The target was a helix-turn-helix type 11 domain-containing protein from Segatella copri, or possibly one domain of it: MAINQLNKYVWLVETIHRAKKRGGITLKEIQSRWLDSDLSEGTELSRRTFINNIHSIEELFEINIECGSGYRYNIEYGDCFEEGSTRSWCSR

The starting design was a 91-residue minibinder: QRPLEAVQNAVLYYLESAHRSESPGVDDLLALVGDDEPAEERALSEFQPYVDFEIRRFGVDPNSPRVRIFRALVYRAFRRLLRRIRERRQQ

The two are predicted to dock like this:
Amino acid sequence: MAINQLNKYVWLVETIHRAKKRGGITLKEIQSRWLDSDLSEGTELSRRTFINNIHSIEELFEINIECGSGYRYNIEYGDCFEEGSTRSWCSR
Amino acid sequence: QRPLEAVQNAVLYYLESAHRSESPGVDDLLALVGDDEPAEERALSEFQPYVDFEIRRFGVDPNSPRVRIFRALVYRAFRRLLRRIRERRQQ
Repeated sequence: MAINQLNKYVWLVETIHRAKKRGGITLKEIQSRWLDSDLSEGTELSRRTFINNIHSIEELFEINIECGSGYRYNIEYGDCFEEGSTRSWCSR
Repeated sequence: QRPLEAVQNAVLYYLESAHRSESPGVDDLLALVGDDEPAEERALSEFQPYVDFEIRRFGVDPNSPRVRIFRALVYRAFRRLLRRIRERRQQ
């Protein structure tokens, strides 16, 4: 896994996780925030690339990213990230 | 994000080496992974301080949301790697 790819995965997870209290985030909103980020370097995030990244993230990190009502993406185990310790990571 | 990128590179090198069995440090970790669940937990308990050491070494804020997510993701990736190694040894 290349370093640039891990940066994109972390960014995607963070972006979706931060939207939890708003009921999730749509692909259009993710794409807009991606273009505004320094990581994009002006390159659009296509739907196909986004879906491939989500599948890779789910497989590699064993997390679940759901697409629910209104095509809003959300992470079921997102609360583990906010507790801030390895003990709260949910792997234990 | 240059400091976080340096941490990511170090951790990725570690994980990639463990997958390929090309690094002496990886061999030490693999020696901790036995045929049982307690050995897997011991290997994870060695990996966690390594990640924290790299975060501290590069001066990255350990409490930022992005670093918390990074840490959680690499722990999950490492656990998956250990599981794959155990499965391969059972052949």

The site was largely helical, with a hydrophobic surface around the target's Val10, Val13, Phe61 and Phe81, bordered by Glu14, Glu59 and Glu62. The binder laid helix 4 across it, while helix 1 met the target's N-terminal end. All structures and binding outcomes here came from prediction rather than measurement.

The first trial put N9R into binder helix 1, and predicted binding went up against the starting design. Asn9 had packed against the target's Ile3, which the arginine only grazed, so the contacts did not explain the gain. This variant became the current lead.

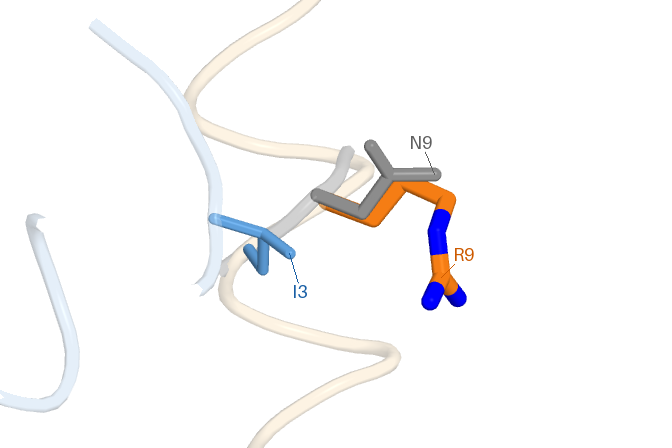
N9R beside target Ile3, with the old side chain gray, the new one orange and target residues blue. Only one of the repeated predictions is pictured each time, with dashes for its possible hydrogen bonds; the discussion ignores those that don't recur across predictions.

The L44F and R76L variant was predicted to bind far more weakly than the current lead, and could not be placed reliably. Leu44, in helix 3, had made no lasting target contact. Arg76, in helix 4, had lain against the target's Phe61 and Ile63 and hydrogen-bonded to its Glu62 backbone. Leucine cannot supply that side-chain bond, although either replacement could have been responsible.

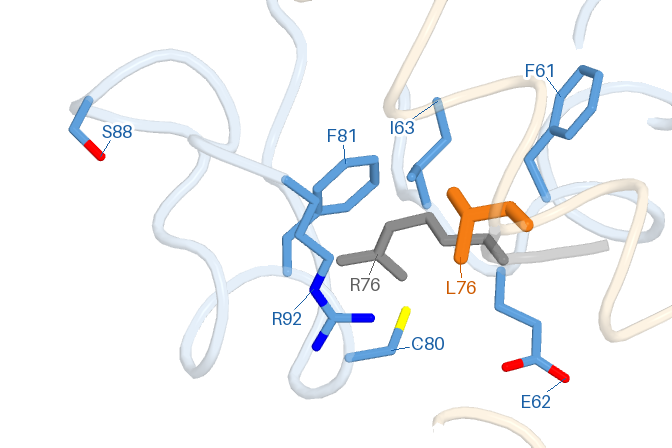
R76L with target Phe61, Glu62 and Ile63.

What F70V, R79W and R80M produced was much weaker predicted binding, with no dependable pose. Phe70 had covered the target's Val10, while Arg79 and Arg80 had formed salt bridges to its Glu62 and Glu59, respectively. Shrinking a hydrophobic contact while removing two charges that faced an acidic edge probably cost too much.

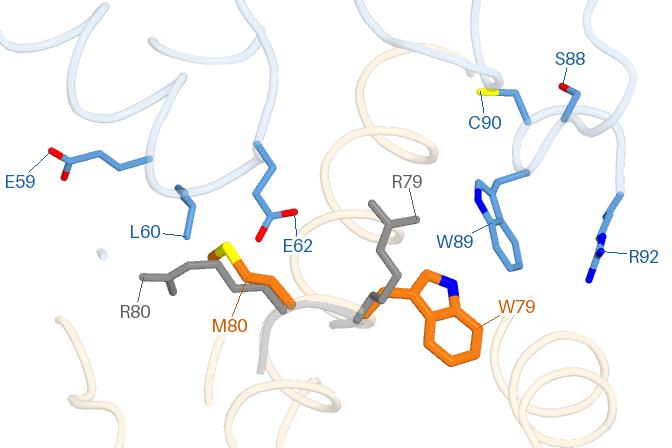
R80M and R79W near target Glu59, Leu60 and Glu62.

With L73V, R76Y and R83Y, predicted affinity fell sharply and the binder's position became uncertain. Leu73 had sat among the target's Val10, Val13, Phe61 and Phe81, where valine would have less reach. The tyrosines displaced both arginines that bonded to the target's Glu62, including the Arg83 salt bridge.

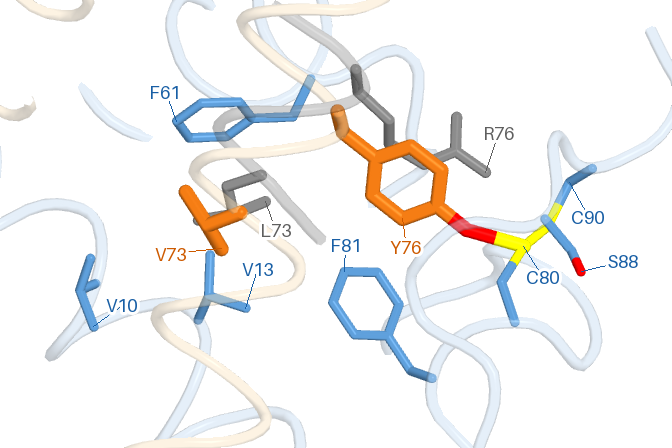
R76Y and L73V with target Val10, Val13, Phe61 and Phe81.

R80T alone sent predicted binding far below the current lead's. Arg80 had packed along the target's Glu59, Leu60 and Glu62, holding Glu59 by both a salt bridge and a backbone hydrogen bond. Threonine managed only a bond to the target's Leu60 backbone. The binder's Arg84 took up a salt bridge to Glu59, but its Glu5 and Arg68 lost their hydrogen bonds to the target. A nearby charge apparently could not stand in for Arg80's reach and packing.

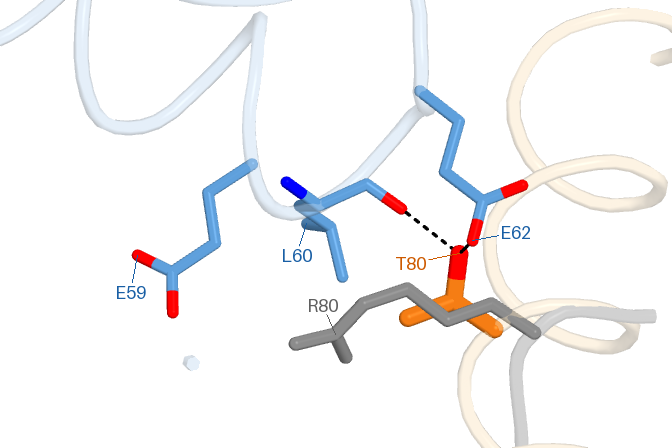
R80T facing target Glu59, Leu60 and Glu62.

The variant carrying E5S, R66P and I69V was modelled as a far weaker binder, with no trustworthy placement. Glu5 had hydrogen-bonded to the target's Asn7, Arg66 had paired with its Glu14, and Ile69 had nestled among its Val10, Val13, Glu14, His17 and Phe81. All three side chains got shorter, and proline may also have disturbed helix 4.

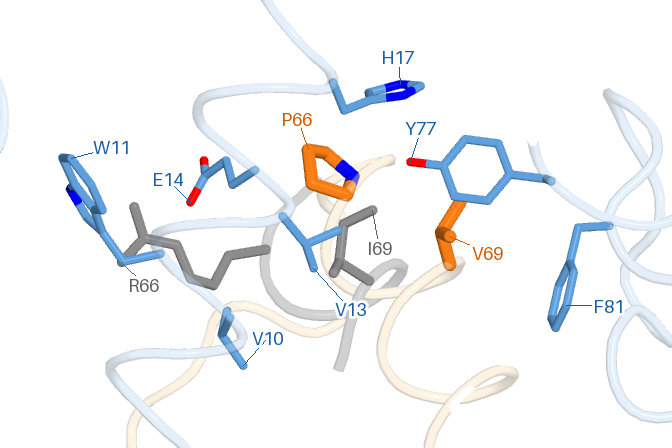
I69V and R66P near target Val10, Val13, Glu14 and His17.

A6G and S21G together gave much weaker predicted binding and no reliable complex. Neither Ala6, in helix 1, nor Ser21, in a loop, had consistently touched the target, so lost contacts offered no explanation. Glycine makes a backbone more flexible and may have loosened the binder's own fold.

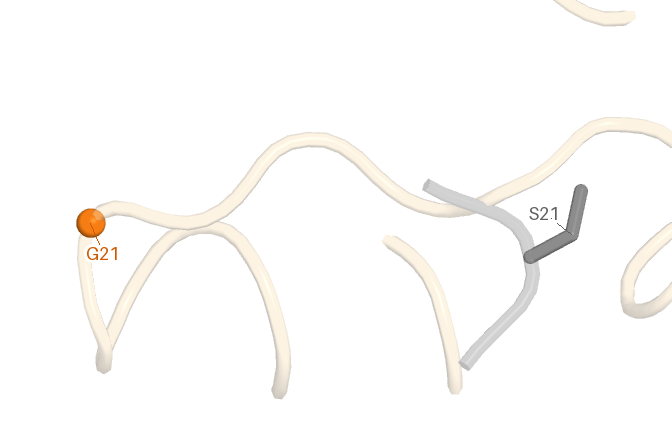
S21G laid onto the earlier design's pose, with no target residue close enough to draw.

With E41N, R68K and R80I, computed affinity dropped steeply. Binder position 41 stayed clear of the target, and Lys68 lost the arginine's contacts with the target's Phe81 backbone and Glu83. Ile80 packed against the target's Phe61 and Glu62 but gave up Glu59. As with threonine, a short, uncharged residue seemed a poor match for this acidic edge, though here it was not tested alone.

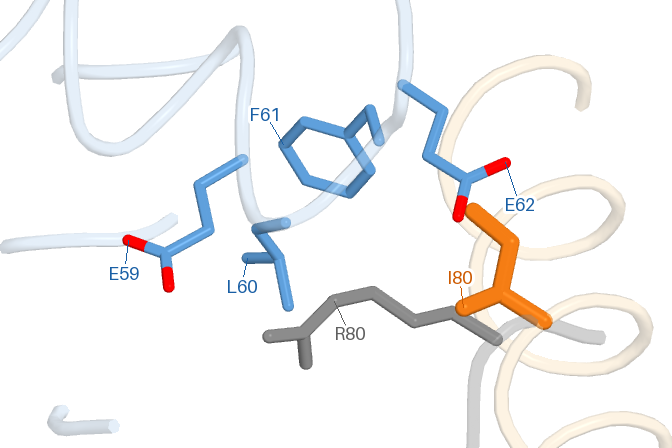
R80I with target Glu59, Leu60, Phe61 and Glu62.

Next came Q48M, L73I and R76Q, and predicted binding was far down, with the pose left in doubt. Gln48, in helix 3, had rested on the target's Trp89. Isoleucine reshaped the hydrophobic contact at binder position 73, and glutamine offered less length and no charge at 76. This trial could not separate their effects.

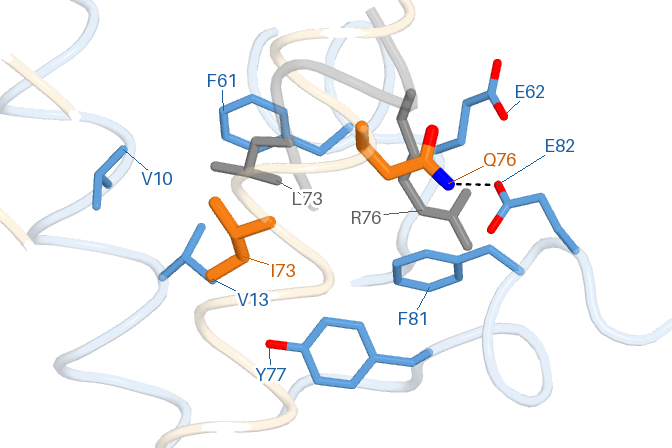
R76Q and L73I near target Val10, Val13, Phe61 and Glu62.

The R9K, L44M and R68N variant was predicted to bind about as well as the current lead, which was retained. Lys9 packed against the target's Ile3, and Met44, like the leucine, stayed off the interface. Asn68 lost the hydrogen bond to the target's Phe81 backbone and merely brushed Phe81, Glu82 and Glu83, suggesting that this bond was dispensable.

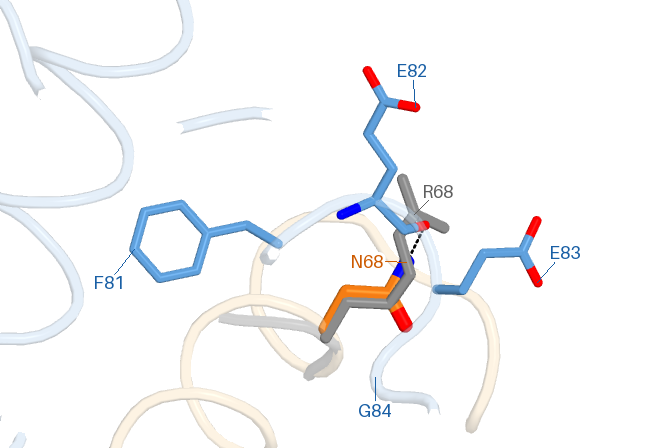
R68N beside target Phe81, Glu82 and Glu83.

What L73E produced on its own was a large loss of predicted binding and no credible pose. Keeping the leucine's place among the target's Val10, Val13, Phe61 and Phe81 would have meant burying a carboxylate against nonpolar side chains, which is usually costly.

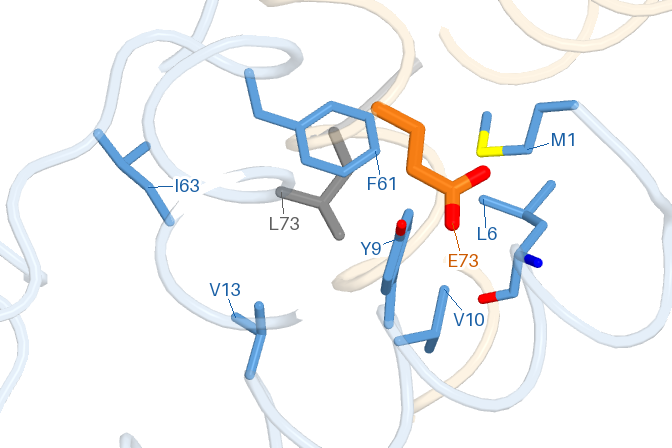
L73E laid onto the earlier design's pose, near target Val10, Val13 and Phe61.

With L73I alone, predicted affinity also fell a long way, and placement was again unreliable. Isoleucine matches leucine in size and hydrophobicity but branches next to the backbone, so shape, or leucine's greater ease in a helix, probably mattered too. This replacement could by itself have accounted for the result with Q48M and R76Q.

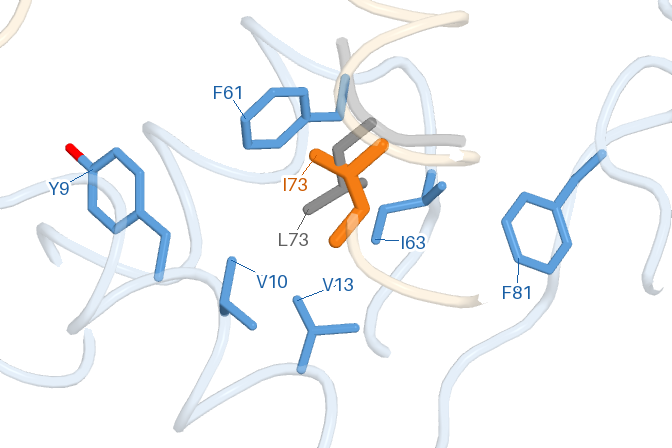
L73I with target Val10, Val13, Phe61 and Phe81.

R66M, I69F and R76F left predicted binding far below the current lead's, without a settled pose. They removed the salt bridge to the target's Glu14 and the hydrogen bond to its Glu62 backbone, and put a ring where Ile69 had fitted. Added hydrophobic surface did not appear to repay those changes.

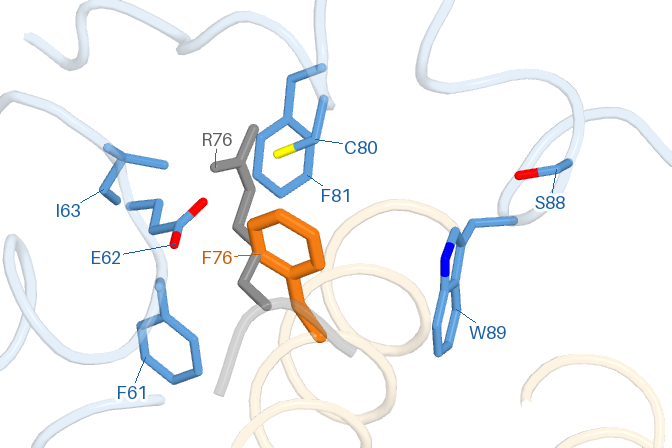
R76F near target Phe61, Glu62 and Ile63.

The L12F, E41H and R76N variant was likewise expected to bind much more weakly and could not be positioned with confidence. Leu12, in helix 1, had packed against the target's Ile3 and Leu6, whereas Glu41 had no regular partner there. Asparagine was probably too short to reproduce Arg76's contacts, though the bulkier Phe12 may have contributed.

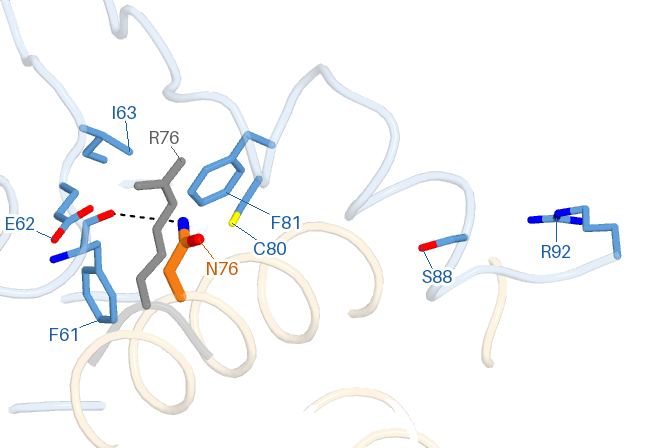
R76N near target Phe61, Glu62 and Ile63.

Q8M with A72F produced tighter predicted binding. Gln8, in helix 1, had touched the target's Leu6 and hydrogen-bonded to its Asn7. Methionine traded that bond for packing across Ile3, Leu6, Asn7 and Val10. In helix 4, Phe72 kept the alanine's contact with the target's Phe81 and also reached its Ile63. The binder's Glu5 gained packing on target Ile3, while Arg68 lost its backbone bond. Fuller coverage of nonpolar surface was the likely benefit, though neither replacement could be credited alone. Both were carried into the current lead.

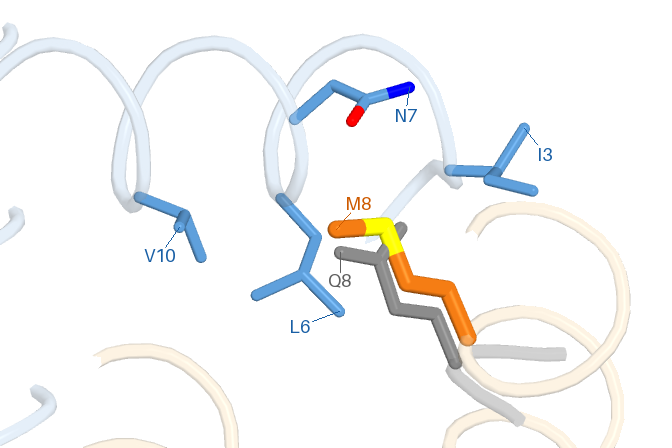
Q8M with target Ile3, Leu6, Asn7 and Val10.

With R66L, F70K and L73N, modelled affinity fell heavily and no convincing pose emerged. Leucine could not keep Arg66's salt bridge to the target's Glu14. Phe70 and Leu73 had together covered the target's Leu6, Val10, Val13 and Phe61, a surface that presumably suited neither a charge nor an amide.

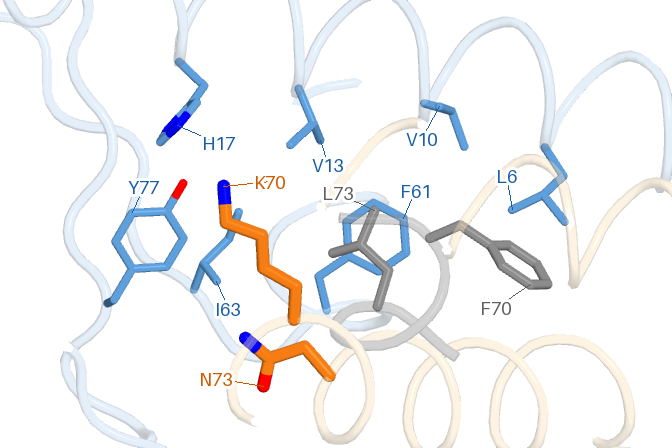
L73N and F70K near target Leu6, Val10, Val13 and Phe61.

Q1S, A18V and R79L raised predicted binding over the current lead. None of these binder positions, in the N-terminal loop, helix 1 and helix 4, held a target contact before or after; Arg79's earlier salt bridge was already absent. Elsewhere, Arg76 shifted its packing from the target's Ile63 to Glu62, and Ile69 lost the target's His17. These changes did not clearly explain the gain. All three replacements were kept.

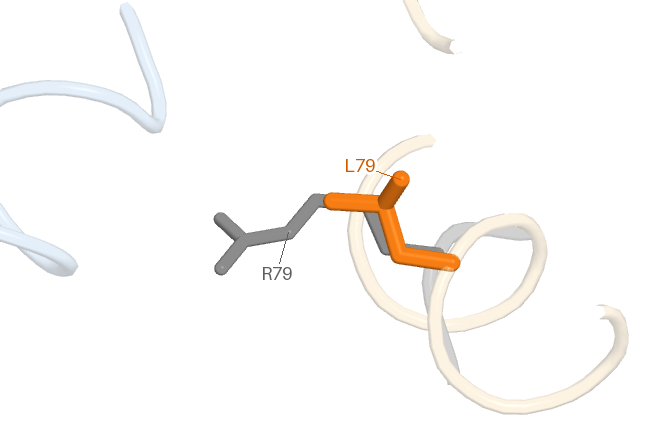
R79L, with no target residue close enough to draw.

That variant was the best overall and was predicted to bind far better than the starting design, with a confidently modelled interface. It carried Q1S, Q8M, N9R, A18V, A72F and R79L: SRPLEAVMRAVLYYLESVHRSESPGVDDLLALVGDDEPAEERALSEFQPYVDFEIRRFGVDPNSPRVRIFRFLVYRAFLRLLRRIRERRQQ

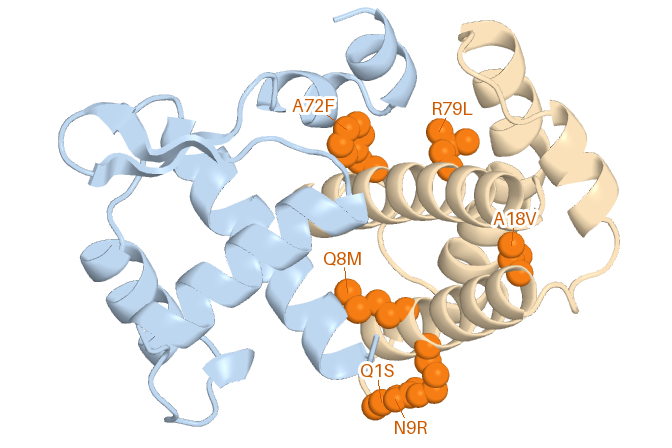
The final complex, with the target pale blue, the binder pale orange and side chains that differ from the start as orange spheres.

The predictions favored a well-fitted hydrophobic center on binder helix 4. Position 73 needed leucine against the target's Val10, Val13 and Phe61, with neither glutamate nor even isoleucine tolerated. Ile69 and Phe70 packed beside it, although they were only ever replaced in combination. Larger nonpolar side chains were favored as a pair at binder positions 8 and 72, with methionine over the target's Ile3, Leu6 and Val10, and phenylalanine finally resting on its Phe81 and Trp89.

Around that center, the predictions favored long, positive side chains facing the target's glutamates. The clearest case was the binder's Arg80 against target Glu59. Arg66 against Glu14, Arg76 against the Phe61 and Glu62 backbone, and Arg83 against Glu62 also looked worth keeping, though none was tested alone. Binder positions 9, 68 and 79 seemed more forgiving. The changes to avoid were polar or reshaped side chains at position 73, loss of the arginines that gripped the acidic border, and possibly new glycines, even away from the interface.